User: The target is a ChrR-like cupin domain-containing protein from Colletotrichum: MPLAPKVWIKLVKLSPETGSYTVIVRAEKGGVLPRHRHIESAEIYVIRGDGKHPQTGHFAQGDYVSERKGAVHDPLVFEDEVEMFMMSNGPSAFIDDEGRDLFLMDVPMLQHLADSTSEATCLCEDLNIS

The starting antibody Fv, numbered sequentially along each chain, is: VH: QVQLKESGPGLVAPSQSLSITCTVSGFSLKFVGDNWIRQPPGKGLEWLGMILENGGTSYNSALKSRLSITKDNSKSQVFLKMNSLQTDDTARYYCARNDFPIFSEELKDYWGQGTLVTVSA VL: DIQMTQTTSSLSASLGDRVTISCRASHDVIVELNWYQQKPDGTLKLLIYYTTFLQSGVPSRFSGSGSGTDYSLTISNLEQEDVATYFCQQEYKSPYTFGGGTKLEIK

In silico complex, binder last:
Amino acid sequence: MPLAPKVWIKLVKLSPETGSYTVIVRAEKGGVLPRHRHIESAEIYVIRGDGKHPQTGHFAQGDYVSERKGAVHDPLVFEDEVEMFMMSNGPSAFIDDEGRDLFLMDVPMLQHLADSTSEATCLCEDLNIS
Amino acid sequence: QVQLKESGPGLVAPSQSLSITCTVSGFSLKFVGDNWIRQPPGKGLEWLGMILENGGTSYNSALKSRLSITKDNSKSQVFLKMNSLQTDDTARYYCARNDFPIFSEELKDYWGQGTLVTVSA
Amino acid sequence: DIQMTQTTSSLSASLGDRVTISCRASHDVIVELNWYQQKPDGTLKLLIYYTTFLQSGVPSRFSGSGSGTDYSLTISNLEQEDVATYFCQQEYKSPYTFGGGTKLEIK
Repeated sequence: MPLAPKVWIKLVKLSPETGSYTVIVRAEKGGVLPRHRHIESAEIYVIRGDGKHPQTGHFAQGDYVSERKGAVHDPLVFEDEVEMFMMSNGPSAFIDDEGRDLFLMDVPMLQHLADSTSEATCLCEDLNIS
Repeated sequence: QVQLKESGPGLVAPSQSLSITCTVSGFSLKFVGDNWIRQPPGKGLEWLGMILENGGTSYNSALKSRLSITKDNSKSQVFLKMNSLQTDDTARYYCARNDFPIFSEELKDYWGQGTLVTVSA
Repeated sequence: DIQMTQTTSSLSASLGDRVTISCRASHDVIVELNWYQQKPDGTLKLLIYYTTFLQSGVPSRFSGSGSGTDYSLTISNLEQEDVATYFCQQEYKSPYTFGGGTKLEIK
């Protein structure tokens, strides 16, 4: 399902009890992941592709990235296709430049999106619950 | 269809306050933020500030002490107030919806026609 | 504040031409760069967001490019309806400042 311009997610697991979730993020060439904050920590594995993050530098297939609680990221532009596995220990927020929440990515939101898309849409089936 | 329409006083004396209402239709201010921009005659665009869907505001730091942006979601209205007007505040004032392209493939942005405010003795 | 500079304030070109309008930021704006069209009647429209993404309903002859501090709007196959003033805007850090504008005219 769409996350951002030319960036898609597949839900792997939602855990309402803990607020954690697992997704696969796929980006096409030219995709943009907007500014965001990890409210809780996240663990990321680069399944394929490579890129450059403005704050953390180069990443490539096989890299493991651990995002600490509260980590803030400027927009990420994907110069090539990338696929990443992300397990988040809680919500993430897309934020304005002052750090205020514009949209929350959490279990309730992801569940709502999965319910909205499962009726007539093939999501590349990216959802463990899709 | 999405529409925004500004309604303001037209002519205002110096040192007075400006109040402009942006009336929106075709979308809900509960879910989408609103920006204010002005353009002095024959000049460029100046961002004044915004109000988020949750009511949070941000203002141009040069004007922050004189600006207040509020809204009434149930009336589909956003309000701009600017105090202590001077003649260089003469401009066309616009409200603009700015959607955020999250959980969506495209951004949808719409501007009002603007309303001219002249500050003159 | 981040200053946005459009060094060309006015530009004349012929129908069918390819035109490039430049915009420079005083600081890296991390592709958070929009382009707007203002028609002679004052009507404003978003053309491009995030440097390269075309707003719905905008003709494909418009394109954007750039990174860091240097950004461009390109209009290919210029048409009469493209007579307008074009503004860049950064949304990386408030205040979300605009460039001074580039007025495009047809010869």

Every structure here, and every gain, loss or tie in binding, is computed rather than measured.

Heavy-chain I102 rests against target P34, F94 and F103. Can you tell me whether I102→Y improves or worsens binding?

Advisor: It worsens predicted binding. Tyrosine keeps those partners and adds target L102, but heavy-chain F100 loses target L102 and F103, and light-chain Y50 loses target P34. Although some contacts form elsewhere, the larger ring probably displaces its neighbors.

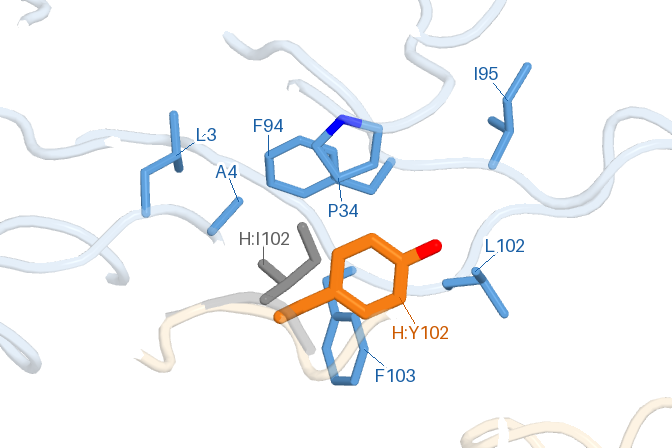
Heavy-chain I102→Y near target P34, F94, L102 and F103, with the old side chain gray, the new one orange and target residues blue. Each close-up shows one of several predicted models, with close polar atoms joined by dashes; the text goes by what most predictions agree on, which may be fewer bonds.

User: Heavy-chain E53 grazes target L102 and F103. Would E53→Y strengthen the binder's grip?

Advisor: No, predicted binding stays roughly where it was, and the starting design remains the current lead. Tyrosine settles against target L102, but heavy-chain F100 loses target P34 and heavy-chain E105 loses target W8, which may cancel the gain.

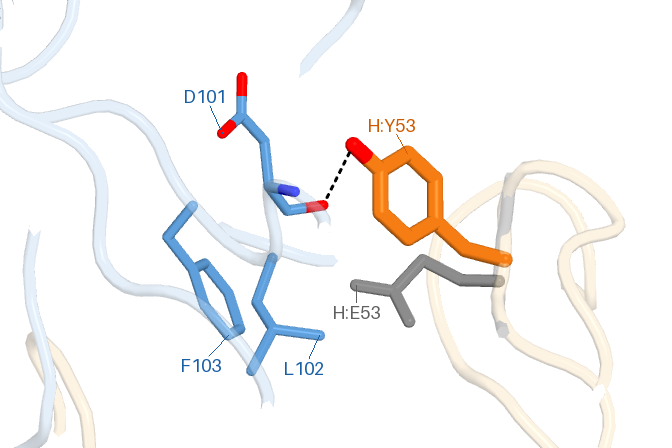
Heavy-chain E53→Y beside target D101, L102 and F103.

User: Heavy-chain I102 contacts target P34, F94 and F103, while light-chain Y50 lies against target P5, V32 and P34. Is I102→N with Y50→L an upgrade over the current lead?

Advisor: No, it's a large predicted downgrade. The mutant cannot be placed reliably on the target, so its contacts are unknown. A polar amide may suit the hydrophobic patch poorly, and leucine lacks tyrosine's broad ring, but either change could be responsible.

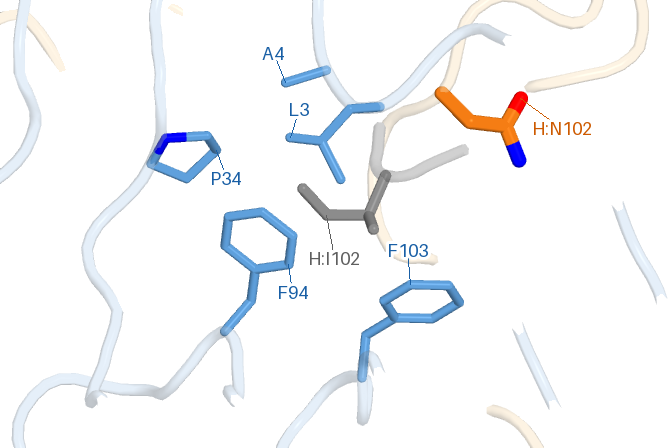
Heavy-chain I102→N with target P34, F94 and F103.

User: Heavy-chain S58 hydrogen-bonds to target E98. Heavy-chain F103 pairs backbones with target L3 and nestles among target L3, M105, M109 and L113. Do S58→P and F103→P render the binder less effective?

Advisor: Yes, far less effective in the prediction, with no trustworthy bound structure. Proline has neither serine's hydroxyl nor a backbone NH, and it restricts loop shape, so it could disrupt either site.

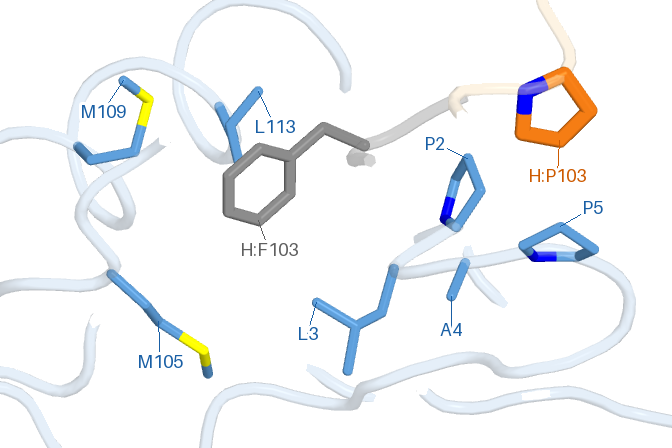
Heavy-chain F103→P, laid onto the earlier design's pose, near target L3, M105, M109 and L113.

User: Heavy-chain T57 hydrogen-bonds through its backbone to target R100. Does T57→A improve or worsen binding?

Advisor: It improves predicted binding, and this mutant becomes the current lead. Alanine only brushes target R100 and the hydrogen bond disappears, so the contacts don't explain the gain.

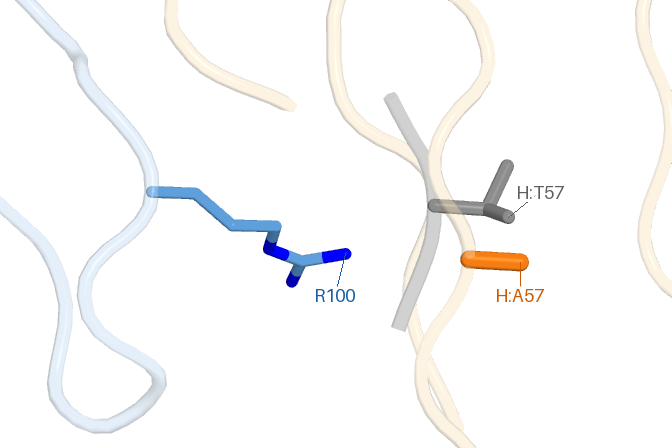
Heavy-chain T57→A beside target R100.

User: Light-chain K93 makes only glancing contact with target D97. Would K93→I strengthen the grip?

Advisor: No, it weakens the predicted grip. Isoleucine is just as peripheral, and neighboring light-chain S94 loses its hydrogen bond to target E98. Removing a positive charge near these acidic residues may cost some attraction.

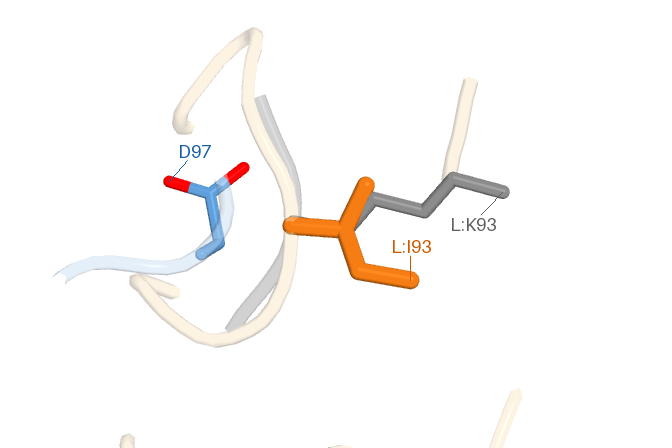
Light-chain K93→I beside target D97.

User: Heavy-chain K30 skims target F103, and light-chain S94 hydrogen-bonds to target D97 and E98. Is K30→E with S94→T an upgrade over the current lead?

Advisor: No, it's a steep computed downgrade. The glutamate finds no lasting partner, while threonine keeps the bonds to target D97 but loses E98. That loss or the charge reversal could matter, and this mutant doesn't separate them.

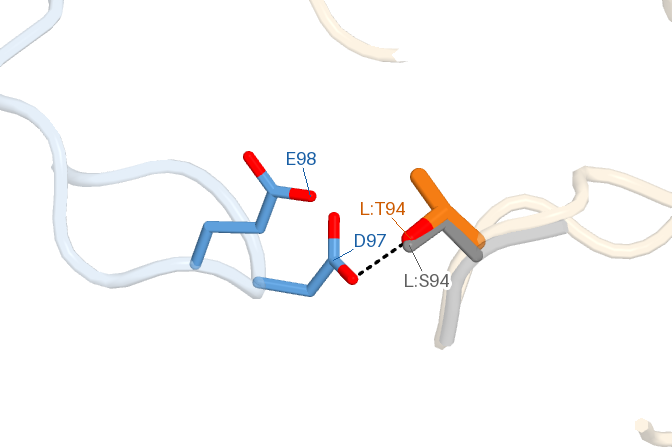
Light-chain S94→T with target D97 and E98.

User: Heavy-chain F100 sits against target P34, F94, L102 and F103. Light-chain Y92 contacts and hydrogen-bonds to target R35 and D74. Do F100→L and Y92→N make the binder less effective?

Advisor: No, it's predicted to be about equally effective, and neither change is kept. Leucine holds on to target L102 and F103, and asparagine retains only the backbone bond to target R35. Neither aromatic ring seems essential, though opposing effects could be hidden in the pair.

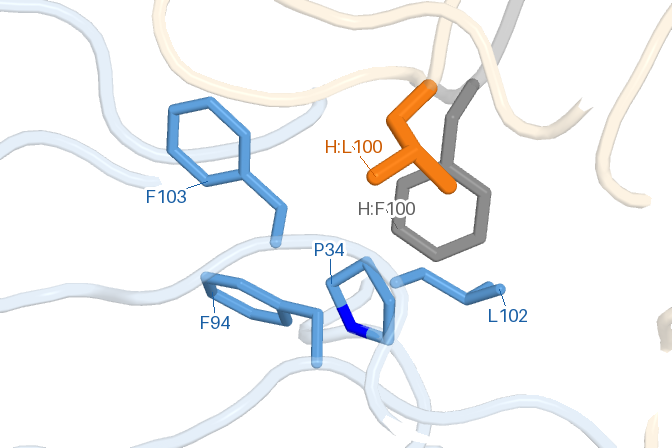
Heavy-chain F100→L among target P34, F94, L102 and F103.

User: Heavy-chain F103 has its backbone bond to target L3 and touches target L3, M109 and L113. Light-chain S94 bonds to target D97 and E98. Can you tell me whether F103→I with S94→T improves or worsens binding?

Advisor: It greatly worsens predicted binding, and no dependable binding arrangement emerges. Branched isoleucine may fit poorly where the flat ring lay. However, S94→T also appears in an earlier large loss, so F103→I can't take the blame alone.

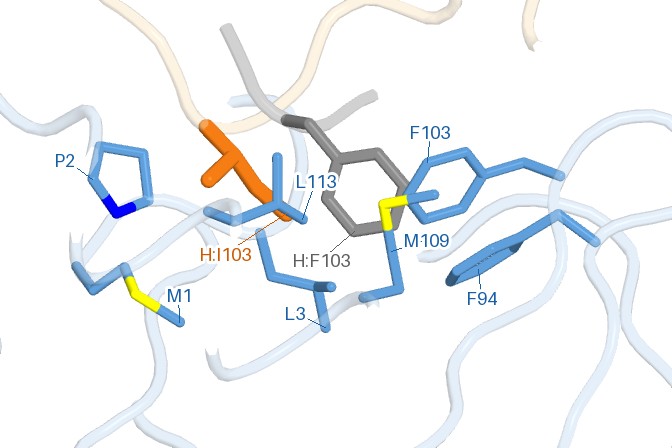
Heavy-chain F103→I near target L3, M109 and L113.

User: Light-chain I30 leans on target P75, and light-chain K93 grazes target D97. Would I30→L with K93→N strengthen the grip?

Advisor: No, the modelled grip weakens. Leucine shifts to target D74, and asparagine only skirts target R35 and D97. Both mutants lacking this lysine fare worse, which suggests its charge helps, although the shifted packing may contribute here.

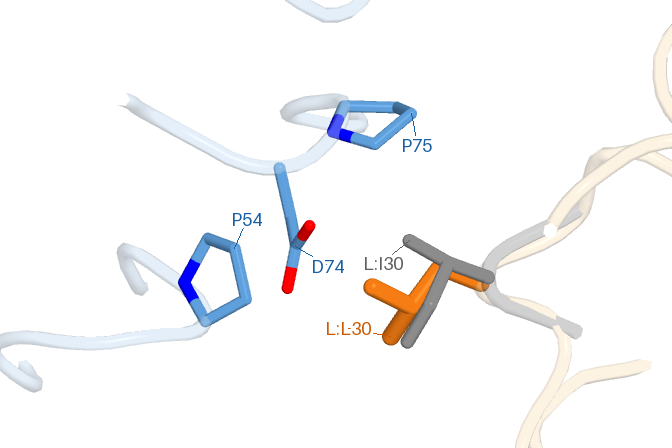
Light-chain I30→L near target P54, D74 and P75.

User: Heavy-chain E105 lightly touches target W8. Is E105→R an upgrade over the current lead?

Advisor: No, it's a major predicted downgrade. Arginine makes no stable target contact, heavy-chain F100 loses target F103, and heavy-chain F103 loses target M109. The longer, oppositely charged side chain probably unsettles CDR-H3, the loop carrying both rings.

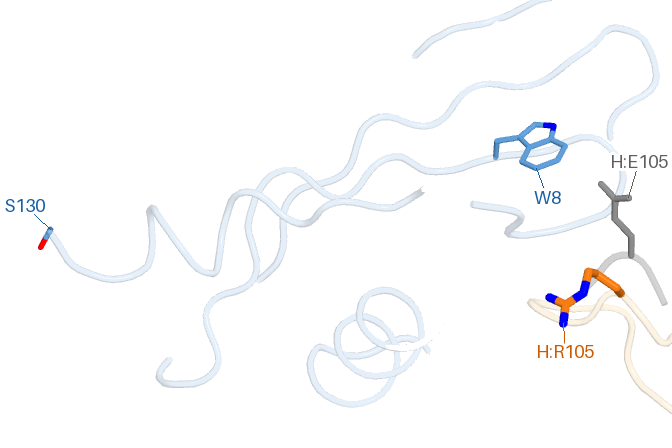
Heavy-chain E105→R with target W8 and S130.

User: Light-chain Y92 contacts and hydrogen-bonds to target R35 and D74, while light-chain S94 bonds to target D97 and E98. Do Y92→N and S94→K render the binder less effective?

Advisor: No, more effective by prediction, and both changes enter the current lead. Lysine forms salt bridges with target D96, D97 and E98 and keeps the backbone bond to D97, though it sits near positively charged target R100. Asparagine just brushes target R35 and D97. Matching the acidic loop with a positive charge is the likely benefit, but S94→K isn't tested alone.

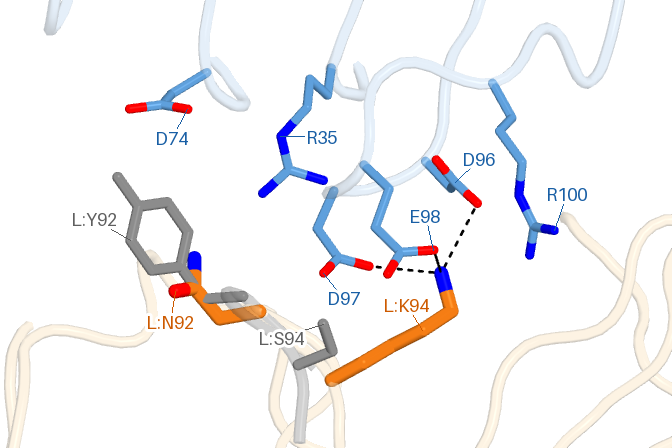
Light-chain S94→K and Y92→N with target R35, D74, D96, D97, E98 and R100.

User: Light-chain E32 forms a salt bridge with target R35 and touches target P75. Light-chain Y96 rests on target D97 and hydrogen-bonds to it. Does E32→Q with Y96→W improve or worsen binding?

Advisor: It sharply worsens computed binding. Neutral glutamine loses the salt bridge, and tryptophan trades target D97 for L102. Light-chain N92 gains a hydrogen bond to target R35, but that apparently can't compensate. Either lost polar interaction could be the cause.

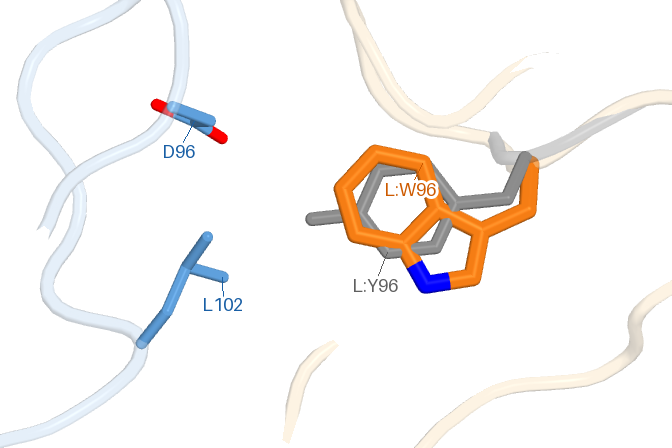
Light-chain Y96→W near target D96 and L102, with the old binder laid onto the new pose.

User: Heavy-chain G56 hardly reaches target R100, and light-chain Y96 has its contact and bond with target D97. Would G56→W with Y96→K strengthen the grip?

Advisor: No, predicted binding stays about level, so the current lead stands. Tryptophan lies against target R100, lysine finds no steady partner, and heavy-chain S58 loses a hydrogen bond to target R100. The new packing may offset the losses, or light-chain Y96 may be dispensable.

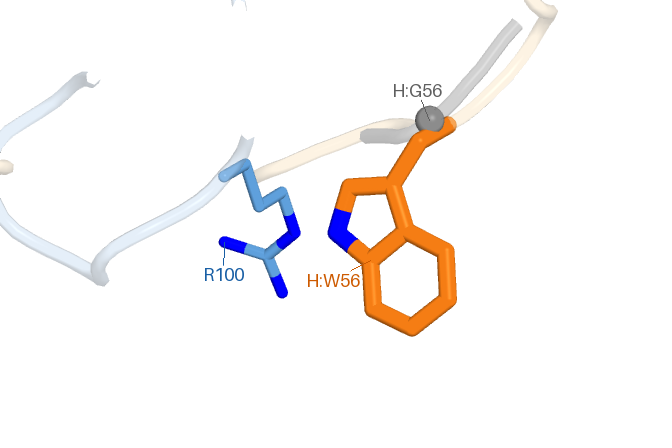
Heavy-chain G56→W beside target R100.

User: Heavy-chain K30 now has no consistent target contact, and heavy-chain F31 rests on target D126. Is K30→R with F31→N an upgrade over the current lead?

Advisor: Yes, it's a predicted upgrade, and both changes are carried forward. The new residues only graze target F103, but heavy-chain V32 now packs against it. Meanwhile, heavy-chain F103 loses target M105 and heavy-chain E105 loses target P2. CDR-H1 may sit better against the hydrophobic patch, though neither change can be credited separately.

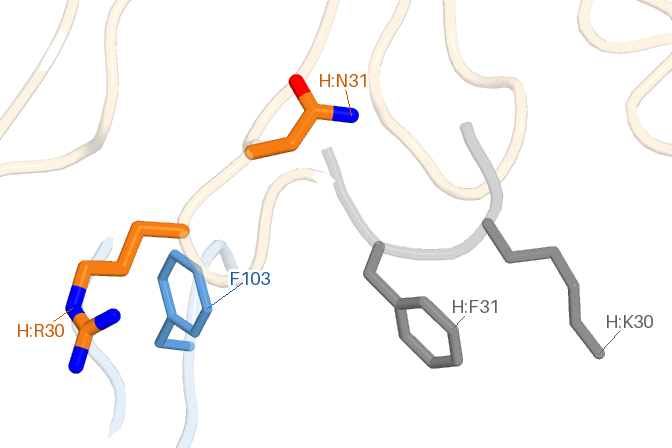
Heavy-chain F31→N and K30→R near target F103, with the old binder laid onto the new pose.

User: Light-chain I30 touches target D74 and P75. Does I30→N make the binder less effective?

Advisor: No, it's expected to be about as effective, and the current lead is unchanged. Asparagine hydrogen-bonds to the backbone of target P75, and heavy-chain F103 regains target M105. Exchanging packing for a polar bond seems an even trade here.

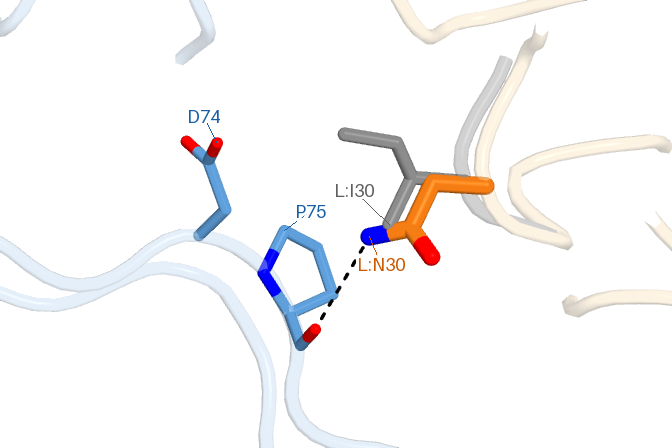
Light-chain I30→N beside target D74 and P75.

User: Heavy-chain L52 lies against target R100, and heavy-chain F100 against target P34, F94, L102 and F103. Can you tell me whether L52→G with F100→W improves or worsens binding?

Advisor: It worsens predicted binding. Glycine scarcely reaches target R100, and tryptophan loses target F94 while keeping the other partners. Heavy-chain R30 gains packing with target F103, but heavy-chain E105 loses target W8. A gap left by leucine or an awkward fit of the larger ring could explain the decline.

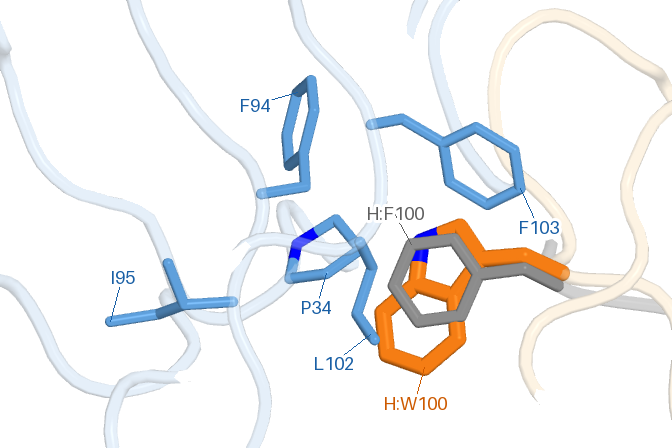
Heavy-chain F100→W among target P34, F94, L102 and F103.

User: Which design comes out best overall, and what does this target want from a binder?

Advisor: The best carries heavy-chain K30→R, F31→N and T57→A with light-chain Y92→N and S94→K. It is predicted to bind far better than the start, with a confidently modelled interface.

Its sequence is: VH: QVQLKESGPGLVAPSQSLSITCTVSGFSLRNVGDNWIRQPPGKGLEWLGMILENGGASYNSALKSRLSITKDNSKSQVFLKMNSLQTDDTARYYCARNDFPIFSEELKDYWGQGTLVTVSA VL: DIQMTQTTSSLSASLGDRVTISCRASHDVIVELNWYQQKPDGTLKLLIYYTTFLQSGVPSRFSGSGSGTDYSLTISNLEQEDVATYFCQQENKKPYTFGGGTKLEIK

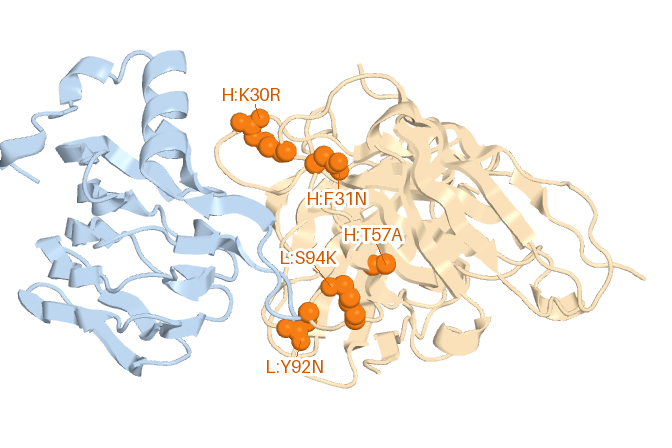
The whole final complex, with the target pale blue, the binder pale orange and side chains that differ from the start as orange spheres.

The predictions favor a hydrophobic center. Heavy-chain V32, F100 and I102 together cover target P34, F94, L102 and F103. Heavy-chain F103 pairs backbones with target L3 and sets its ring against target M109 and L113, while aromatic light-chain Y50 and F53 cover target P5 and V32.

Around that center, they favor complementary charges: acidic light-chain E32 facing target R35, and lysines at light-chain 93 and 94 near target D96, D97 and E98. They also prefer alanine over threonine at heavy-chain 57, and arginine with asparagine at heavy-chain 30 and 31. Light-chain 30 accepts either isoleucine or asparagine.

The predictions argue against tyrosine at heavy-chain 102, arginine in place of heavy-chain E105, and removing the charge of light-chain K93. Paired changes suggest, less certainly, avoiding a polar residue at heavy-chain 102, proline or isoleucine at heavy-chain 103, threonine at light-chain 94, and loss of the salt bridge from light-chain E32.